What does it take to hold onto an exposed β-strand whose neighbours are so mixed in character? The target is a DUF3016 domain-containing protein from Burkholderiales, and the site centres on a strand that offers its main chain for pairing. Greasy side chains and a tryptophan sit along it, an arginine lies near one edge, and a polar, glycine-containing loop leads to a short helix carrying an acid and an aromatic ring. A binder has to satisfy all of these surfaces at once. Every structure and outcome below comes from computation; nothing here has been tested at the bench.

Target sequence: MKKILLAVCLASLFSSSVYAGEAKLKWGNLDKFSDVQEGRDSREQFRERLTKEFGEVFNSLAKKLPDGYTLNVDVSDLDLAGDLRPGMSSWQIRIMTAVYWPRMNFSYELRNEKQEVVATGKEELRDMDYLNRVRMPSGNTQFDFEERMIQDWFKRQFASGTFPNKDAHKVAAQP

Starting binder, a minibinder of 72 residues: DEEERRFRELLRLLLREWENKGRKAFRVQFTDKNGRVVVIQVIFNEDGPPPNLPEIVELVFEEMRRERRRNQ

The two are predicted to dock like this:
Amino acid sequence: MKKILLAVCLASLFSSSVYAGEAKLKWGNLDKFSDVQEGRDSREQFRERLTKEFGEVFNSLAKKLPDGYTLNVDVSDLDLAGDLRPGMSSWQIRIMTAVYWPRMNFSYELRNEKQEVVATGKEELRDMDYLNRVRMPSGNTQFDFEERMIQDWFKRQFASGTFPNKDAHKVAAQP
Amino acid sequence: DEEERRFRELLRLLLREWENKGRKAFRVQFTDKNGRVVVIQVIFNEDGPPPNLPEIVELVFEEMRRERRRNQ
Repeated sequence: MKKILLAVCLASLFSSSVYAGEAKLKWGNLDKFSDVQEGRDSREQFRERLTKEFGEVFNSLAKKLPDGYTLNVDVSDLDLAGDLRPGMSSWQIRIMTAVYWPRMNFSYELRNEKQEVVATGKEELRDMDYLNRVRMPSGNTQFDFEERMIQDWFKRQFASGTFPNKDAHKVAAQP
Repeated sequence: DEEERRFRELLRLLLREWENKGRKAFRVQFTDKNGRVVVIQVIFNEDGPPPNLPEIVELVFEEMRRERRRNQ
């Protein structure tokens, strides 16, 4: 019996089925970015952590998209919050003042479950008021200032209707 | 002086507690003379030796003094 062929068919079917929206990030040349400096950290490990964590942020937020939707993001620049200060040891220090706001440039393409493009855009995110919020981010992750900036962007895309929200049934779904 | 010494001790205790809880970012928030918020963020390198806490405390104080002079 050809169990391998059956498994391939099932895997192909499952891989084309998505239980929620997802995001896929591509990164430009990080050497050219405004500020993704690792400090005294290993460059390779820092960049791997950075790309992994930003991917997790976008994917977590993309779960509000309808099932089968894919958000493709092409990151062209990132300026991490704060100003990096050289350390003498294995730690990194960033000084955060009102002039060192986080910034992120990217383009995106949203595809529906049929892989048709339903939205595109080009964004230059800047959280200039990042220190004037009621709460400071928790420190649970290294990049939670940038995460908050991205969260705010997603909120705007859902609020404007540019991104469909699978949980928006309360108002529009009742004629 | 005495206020600075108390703050140094508090900062050292907070850094030790943060390291023990495994958080990645430690942040010290203070306000300059103009009422503007300044934050000093410290990230520990996972692959390096543990940080020297007294050294970090001194660096944070130097950055605080530097920011106060800049706002004058």

How does the starting design sit on this surface? In the model, its second strand (Val37 to Ile43) pairs with target residues 92 to 96, while its first strand (around Ala25 and Arg27) reaches the target's 137 to 145 stretch. Its second helix lies over target Trp91, Ile93 and Ile95, near Arg85. This design is the first parent.

## Phe44 to Ile with Asp47 to Met

What happens when two loop residues just after the second strand both become greasy, through the swaps Phe44 to Ile and Asp47 to Met?

The variant ranks worse, so the parent stays. Phe44 only grazes target Ser90 and Trp91, and Ile44 rests more firmly against Trp91. Asp47, however, gives up its hydrogen bond to target Gln45, and Met47 finds no lasting partner. Contacts from Arg23 and Ala25 to the target's 138 to 139 loop also vanish. A likely factor is that Met cannot replace the polar bond, but the two swaps are not separated here.

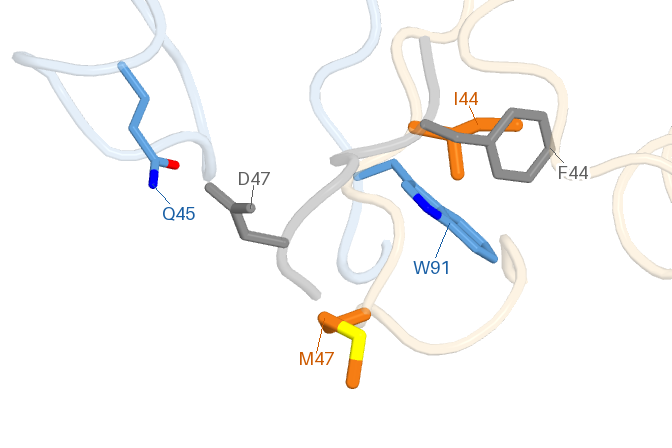
Close-up of Phe44 to Ile and Asp47 to Met, with the old side chains gray, the new ones orange and target residues Gln45 and Trp91 blue. The close-ups each come from a single predicted structure, whose polar contacts are dashed; only those that persist from model to model count as bonds in the text.

## Leu59 to Asp

Can the helix residue Leu59 carry a negative charge instead of a greasy side chain, in the swap Leu59 to Asp?

This is a poorer predicted binder, and the parent is kept. Leu59 nestles against target Trp91 and Ile93; Asp59 has no steady contact, and the whole binder settles differently. Val42, Pro50 and Val60 pick up new greasy contacts, while Arg23 and Ala25 lose theirs at the 138 to 139 loop. The probable reason is that a charged side chain is poorly matched to a greasy patch.

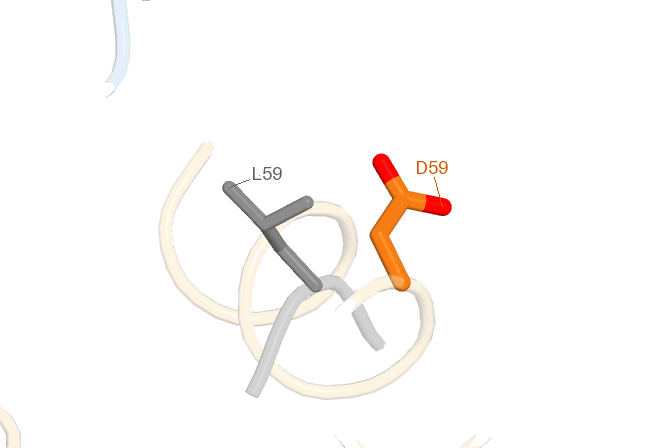
Close-up of Leu59 to Asp, with the old binder laid onto the new pose and no target residue close enough to be drawn.

## Glu58 to Asp

Does shortening an acid on the second helix matter, in the swap Glu58 to Asp?

The swap is predicted to be tolerated: the ranking hardly moves, and the parent remains. Neither Glu58 nor Asp58 has a steady target contact, and the charge is the same. Small rearrangements appear elsewhere, with Arg27 trading a hydrogen bond to the main chain of target Pro137 for one to that of Thr141. The flat result fits a position that takes little direct part in binding.

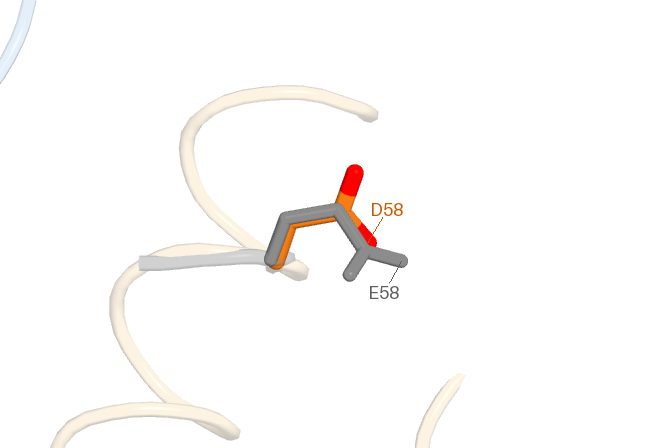
Close-up of Glu58 to Asp, with no target residue close enough to be drawn.

## Lys24 to Asp with Val39 to Thr

What if a loop lysine turns acidic while a strand valine turns more polar, through Lys24 to Asp and Val39 to Thr?

Predicted affinity decreases sharply, and the parent stands. In the parent, Val39 pairs main chain to main chain with target Met96 and fills a greasy spot between Met96, Leu131 and Met136, while Lys24 lies only loosely near the target. The variant has no reliably modelled binding arrangement, so its new contacts cannot be read. Thr is more polar than Val, which may suit that spot less well, but the reversed charge at 24 could share the blame.

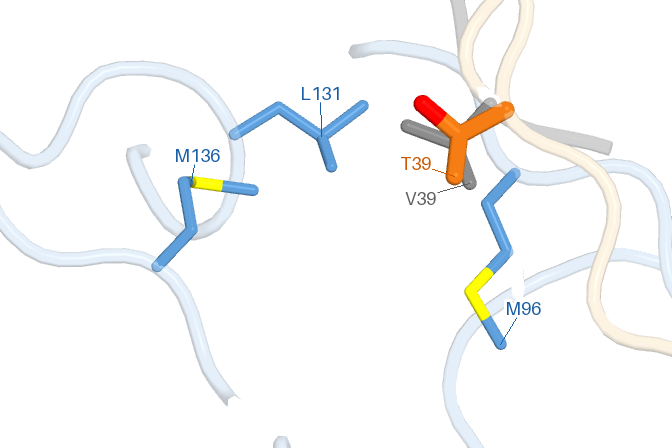
Close-up of Val39 to Thr, with target residues Met96, Leu131 and Met136.

## Ala25 to Ser with Ile40 to Arg

How does the sheet respond when both strands gain polarity, through Ala25 to Ser and Ile40 to Arg?

The pair is predicted to be strongly damaging, and the parent is unchanged. Ala25 pairs with the main chain of target Gly139, and Ile40 sits against target Ile95. Once again the model offers no trustworthy placement for the variant. Putting a long, charged Arg where a greasy side chain meets Ile95 is a plausible cause, though the trial cannot clear Ser25.

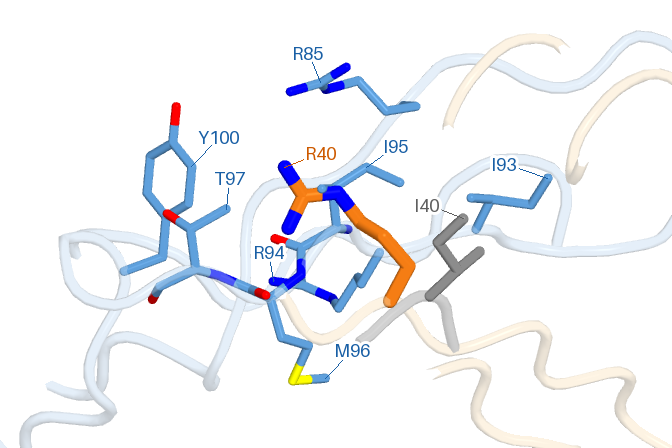
Close-up of Ile40 to Arg, with the variant laid onto the earlier design's pose and target residues Arg85, Ile93, Arg94, Ile95, Met96, Thr97 and Tyr100.

## Ala25 to Ile

Would a larger greasy side chain at the same first-strand position help, in the swap Ala25 to Ile?

It makes almost no difference to the ranking, so the parent is retained. Ala25's pairing with target Gly139 disappears, and Ile25 leans on target Thr141 and Gln142 instead. Arg23 and Arg27 also lose hydrogen bonds to the target's main chain, and Val39 loses touch with Met136. The extra bulk probably buys new contact at about the price of the old.

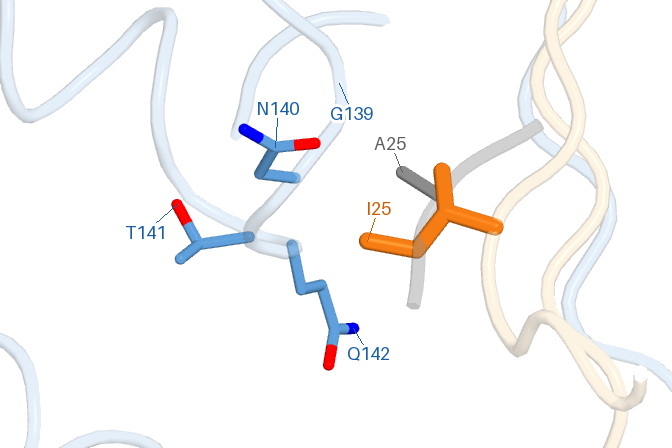
Close-up of Ala25 to Ile, with target residues Gly139, Asn140, Thr141 and Gln142.

## Asp47 to Asn

Does the loop acid at 47 need its charge, or only its polarity, as tested by Asp47 to Asn?

The variant ranks level with the parent, which stays in place. Asp47 and Asn47 both hydrogen-bond to target Gln45, and the two side chains are nearly the same size. Arg27 also gains contact with target Asp144. The likely lesson is that polarity at 47 is enough in this design, without a negative charge.

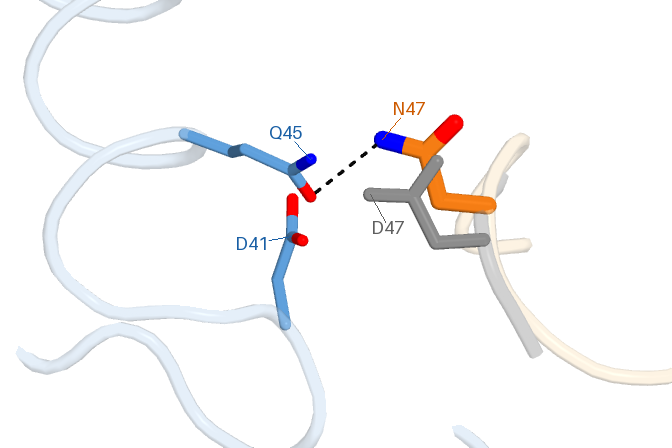
Close-up of Asp47 to Asn, with target residues Asp41 and Gln45.

## Glu67 to Leu

Can a helix acid beside a greasy target residue become greasy itself, in Glu67 to Leu?

Yes, but without a predicted gain: the two designs rank about equally, and the parent carries on. Both Glu67 and Leu67 lie against target Ile95. Arg70 moves out of the neighbourhood of target Arg85, where like charges had faced each other, and Gln29 reaches Met136. Leu suits Ile95 by polarity, yet the contact was already there, which may be why little changes.

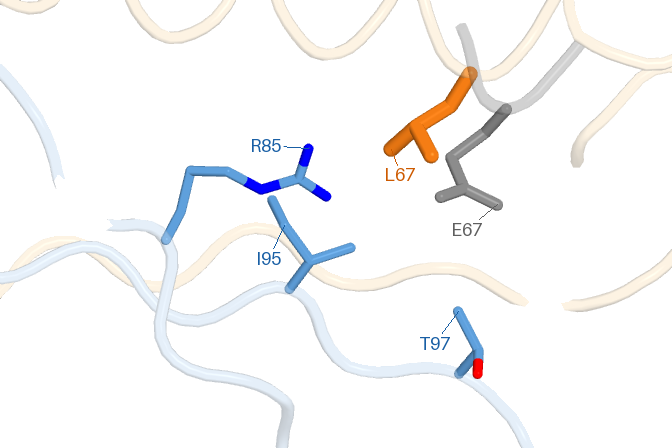
Close-up of Glu67 to Leu, with target residues Arg85, Ile95 and Thr97.

## Arg66 to Tyr

Is it worth removing a positive charge that faces a positive target residue, in the swap Arg66 to Tyr on the second helix?

The prediction shows no clear change, and the parent holds its place. Arg66 sits near target Arg85, an unfavourable pairing of like charges. Tyr66 removes that clash of charge but makes only fleeting contact with Arg85. Relief without a firm new contact may simply be worth too little to register.

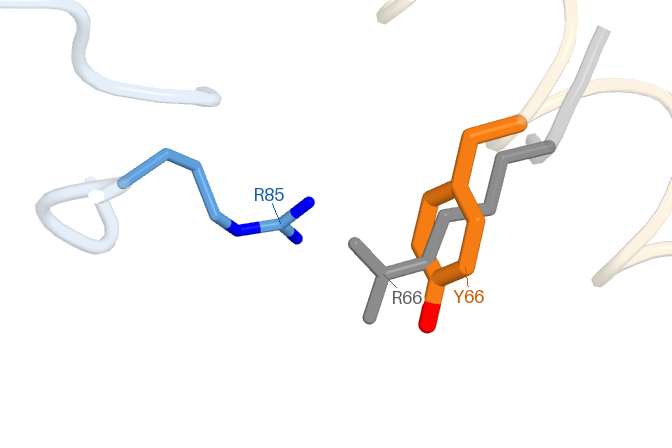
Close-up of Arg66 to Tyr, with target residue Arg85.

## Pro49 to Lys with Glu63 to Asp

What follows from changing a loop proline and shortening a helix acid together, through Pro49 to Lys and Glu63 to Asp?

Predicted affinity decreases, and the parent is not replaced. Pro49's main chain hydrogen-bonds to target Ser90, a link that Lys49 lacks. Asp63 keeps both the salt bridge to target Arg85 and the contact with Ile95. Arg27 also loses its bond to the main chain of Pro137. The visible local loss is at 49, which makes that swap a suspect, but the pair leaves the matter open.

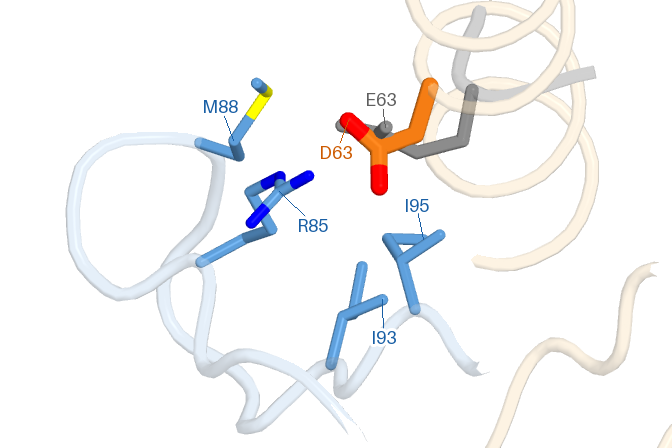
Close-up of Glu63 to Asp, with target residues Arg85, Met88, Ile93 and Ile95.

## Asn45 to Leu

Does a greasy side chain do better than a polar one in the loop next to target Ser90, in Asn45 to Leu?

Neither better nor worse, by the prediction; the parent stays. Asn45 touches target Asp41 and Ser90 and pairs with Ser90 through the main chain. Leu45 keeps that pairing and spreads over Arg40, Asp41, Ser90, Trp91 and Gln92. More contact brings no predicted gain, perhaps because much of what Leu meets is polar.

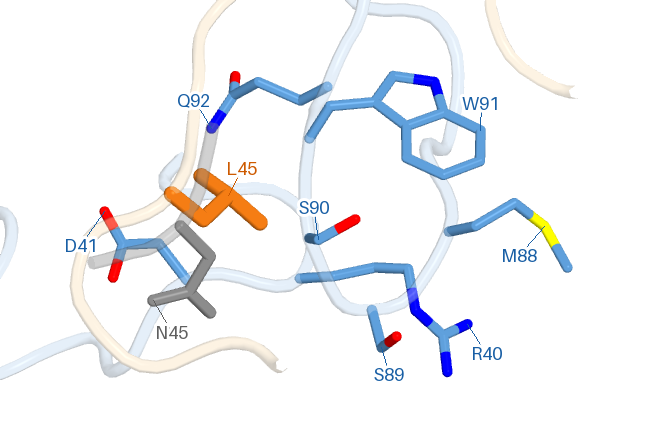
Close-up of Asn45 to Leu, with target residues Arg40, Asp41, Met88, Ser89, Ser90, Trp91 and Gln92.

## Val39 to Trp

If Val39 faces greasy target residues, does a much larger greasy side chain serve better, in Val39 to Trp?

The swap is predicted to be severely damaging, and the parent survives. On paper Trp39 makes the same contacts as Val39: main-chain pairing with target Met96, and touch with Met96, Leu131 and Met136. What goes missing is Ala25's contact and pairing with Gly139 on the neighbouring strand. Trp is far bulkier than Val, so size is the probable problem.

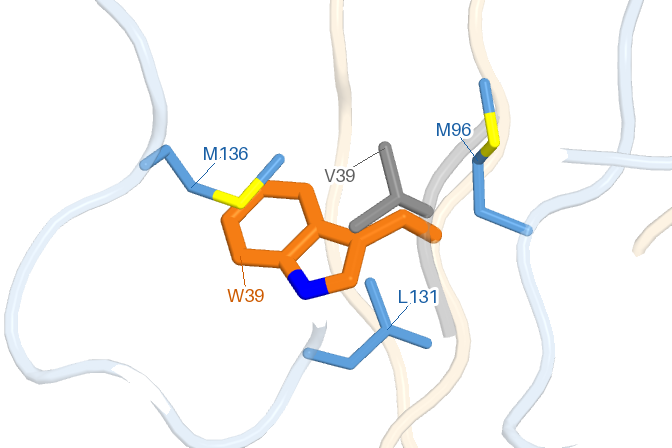
Close-up of Val39 to Trp, with target residues Met96, Leu131 and Met136.

## Val37 to Ile with Ile43 to Gly

What if the second strand gains bulk at one end and sheds it at the other, through Val37 to Ile and Ile43 to Gly?

This is a better predicted binder and becomes the new parent. Ile37 keeps Val37's contact with target Leu131. Gly43 gives up Ile43's contact with Gln142 but preserves the main-chain pairing with Gln92. Gln41 now hydrogen-bonds to the main chain of Gln142, Arg27 does the same at Thr141, and Gln29 meets Met136. Losing a greasy side chain beside polar Gln142 may cost little, but the gain belongs to the pair.

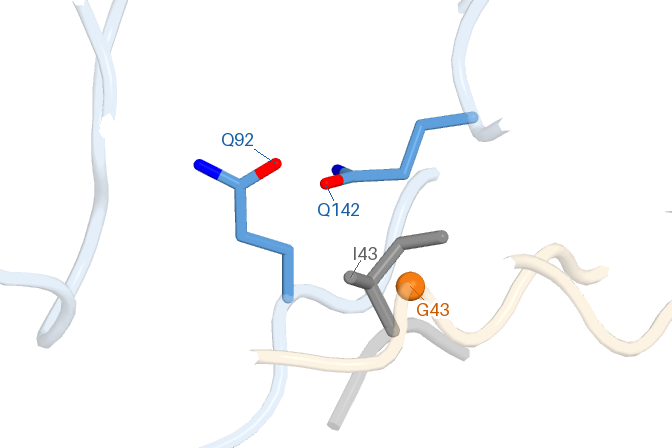
Close-up of Ile43 to Gly, with target residues Gln92 and Gln142.

## Lys24 to Tyr with Glu63 to Leu

Can two charged residues give way to uncharged ones, through Lys24 to Tyr in the loop and Glu63 to Leu on the helix?

The double variant ranks worse, so the parent with Ile37 and Gly43 remains. In this parent Lys24 pairs with the main chain of target Gly139 and lies against Asn140 and Thr141; Tyr24 merely skims that loop. Leu63 touches Met88 and Ile95 but cannot form Glu63's salt bridge with Arg85. Losing that charge pairing is a reasonable explanation, as is the weakened loop contact, and the trial does not choose between them.

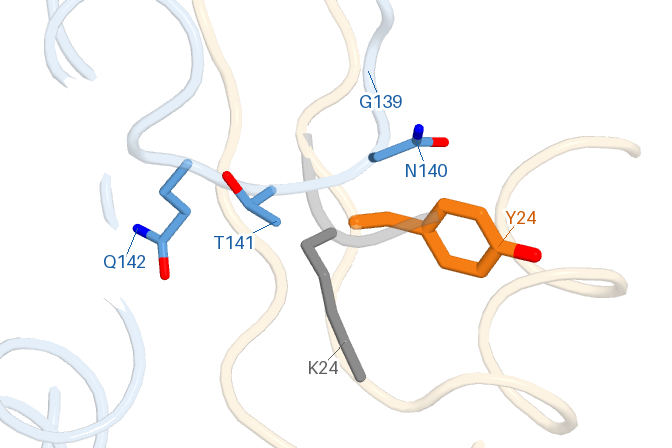
Close-up of Lys24 to Tyr, with target residues Gly139, Asn140, Thr141 and Gln142.

## Lys24 to Glu

What does reversing the charge at 24 do on its own, in Lys24 to Glu?

It yields a predicted loss, and the parent is kept. Glu24 has no steady partner, whereas Lys24 engages Gly139, Asn140 and Thr141 of the target. Arg23 and Ala25 lose contacts with the same loop, and new ones from Leu59 and Glu63 do not make up for them. Glu is of broadly similar size to Lys, so the change of charge is the likelier culprit.

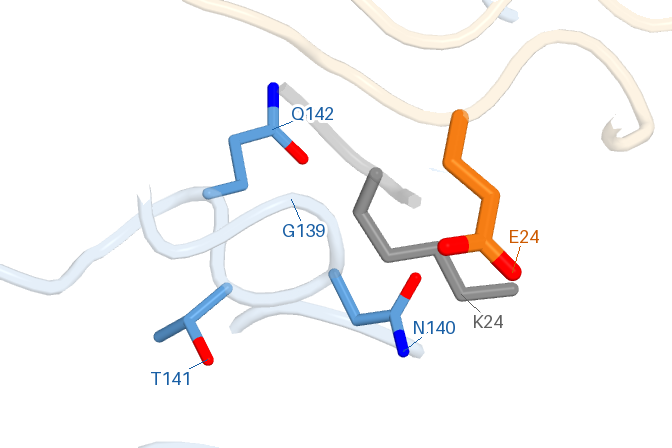
Close-up of Lys24 to Glu, with target residues Gly139, Asn140, Thr141 and Gln142.

## Arg27 to Lys

Is one positive side chain as good as another opposite target Asp144, in the first-strand swap Arg27 to Lys?

Here Lys ranks better, and the variant becomes the parent. Lys27 keeps the salt bridge with Asp144 and the contact with Phe145, but drops Arg27's contact with Met136 and its hydrogen bond to the main chain of Thr141. Main-chain pairing of Lys24 and Ala25 with Gly139 goes too, while Glu19 and Leu53 reach Trp91 and Asn45 bonds to Ser90. Retained positive charge explains why Lys is acceptable; the contacts do not clearly show why it is better.

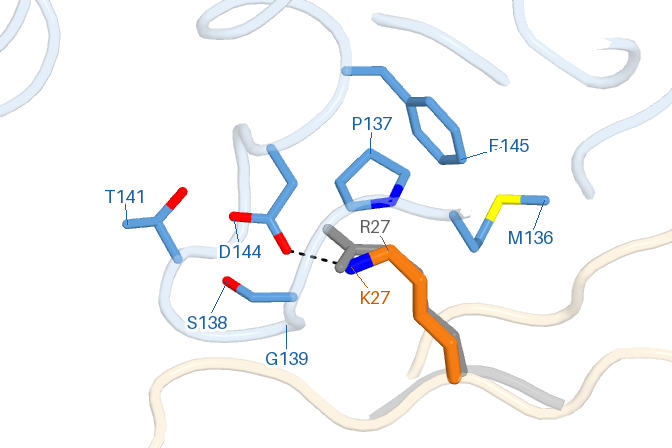
Close-up of Arg27 to Lys, with target residues Met136, Pro137, Ser138, Gly139, Thr141, Asp144 and Phe145.

## The best design

Which design stands at the end? It is the starting binder with Val37 to Ile, Ile43 to Gly and Arg27 to Lys, and it ranks far better than the start by prediction, with a confidently modelled interface.

Final sequence: DEEERRFRELLRLLLREWENKGRKAFKVQFTDKNGRIVVIQVGFNEDGPPPNLPEIVELVFEEMRRERRRNQ

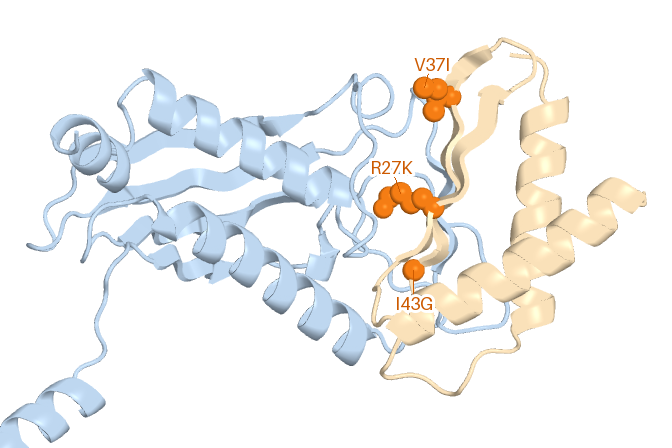
The whole final complex, with the target pale blue, the binder pale orange and the side chains that differ from the start shown as orange spheres.

## What this target wants from a binder

Which positions carry the interface? In the model, the binder's second strand pairs with target residues 92 to 96, and the predictions favor greasy side chains where it meets greasy neighbours. Position 39 looks strictest: Val is favored, Trp is far too costly, and Thr fared badly alongside another swap. Ile40 is best left greasy, though Arg there was tried only with Ser25. Gly43 is acceptable where the main-chain pairing survives, and its benefit is known only together with Ile37.

What do the helix and first strand need? Leu59 should stay greasy against Trp91 and Ile93, since Asp there is predicted to hurt. An acid at 63 matches target Arg85, but both swaps at that position came with others, so its importance is less certain. Position 27 wants a positive charge facing Asp144, with Lys favored over Arg. Lys24 is favored beside the 139 to 141 loop; Glu alone ranks worse, and Asp and Tyr did poorly in pairs.

Where is there freedom, and what should be avoided? Single swaps at 25, 45, 47, 58, 66 and 67 changed little in the starting design, although Met47 and Ser25 appeared in poorer pairs. The predictions favor avoiding charge in the greasy patches, excess bulk at 39 and a negative charge at 24. They also caution against counting contacts as gains: Leu45 touches more of the target and ranks no better.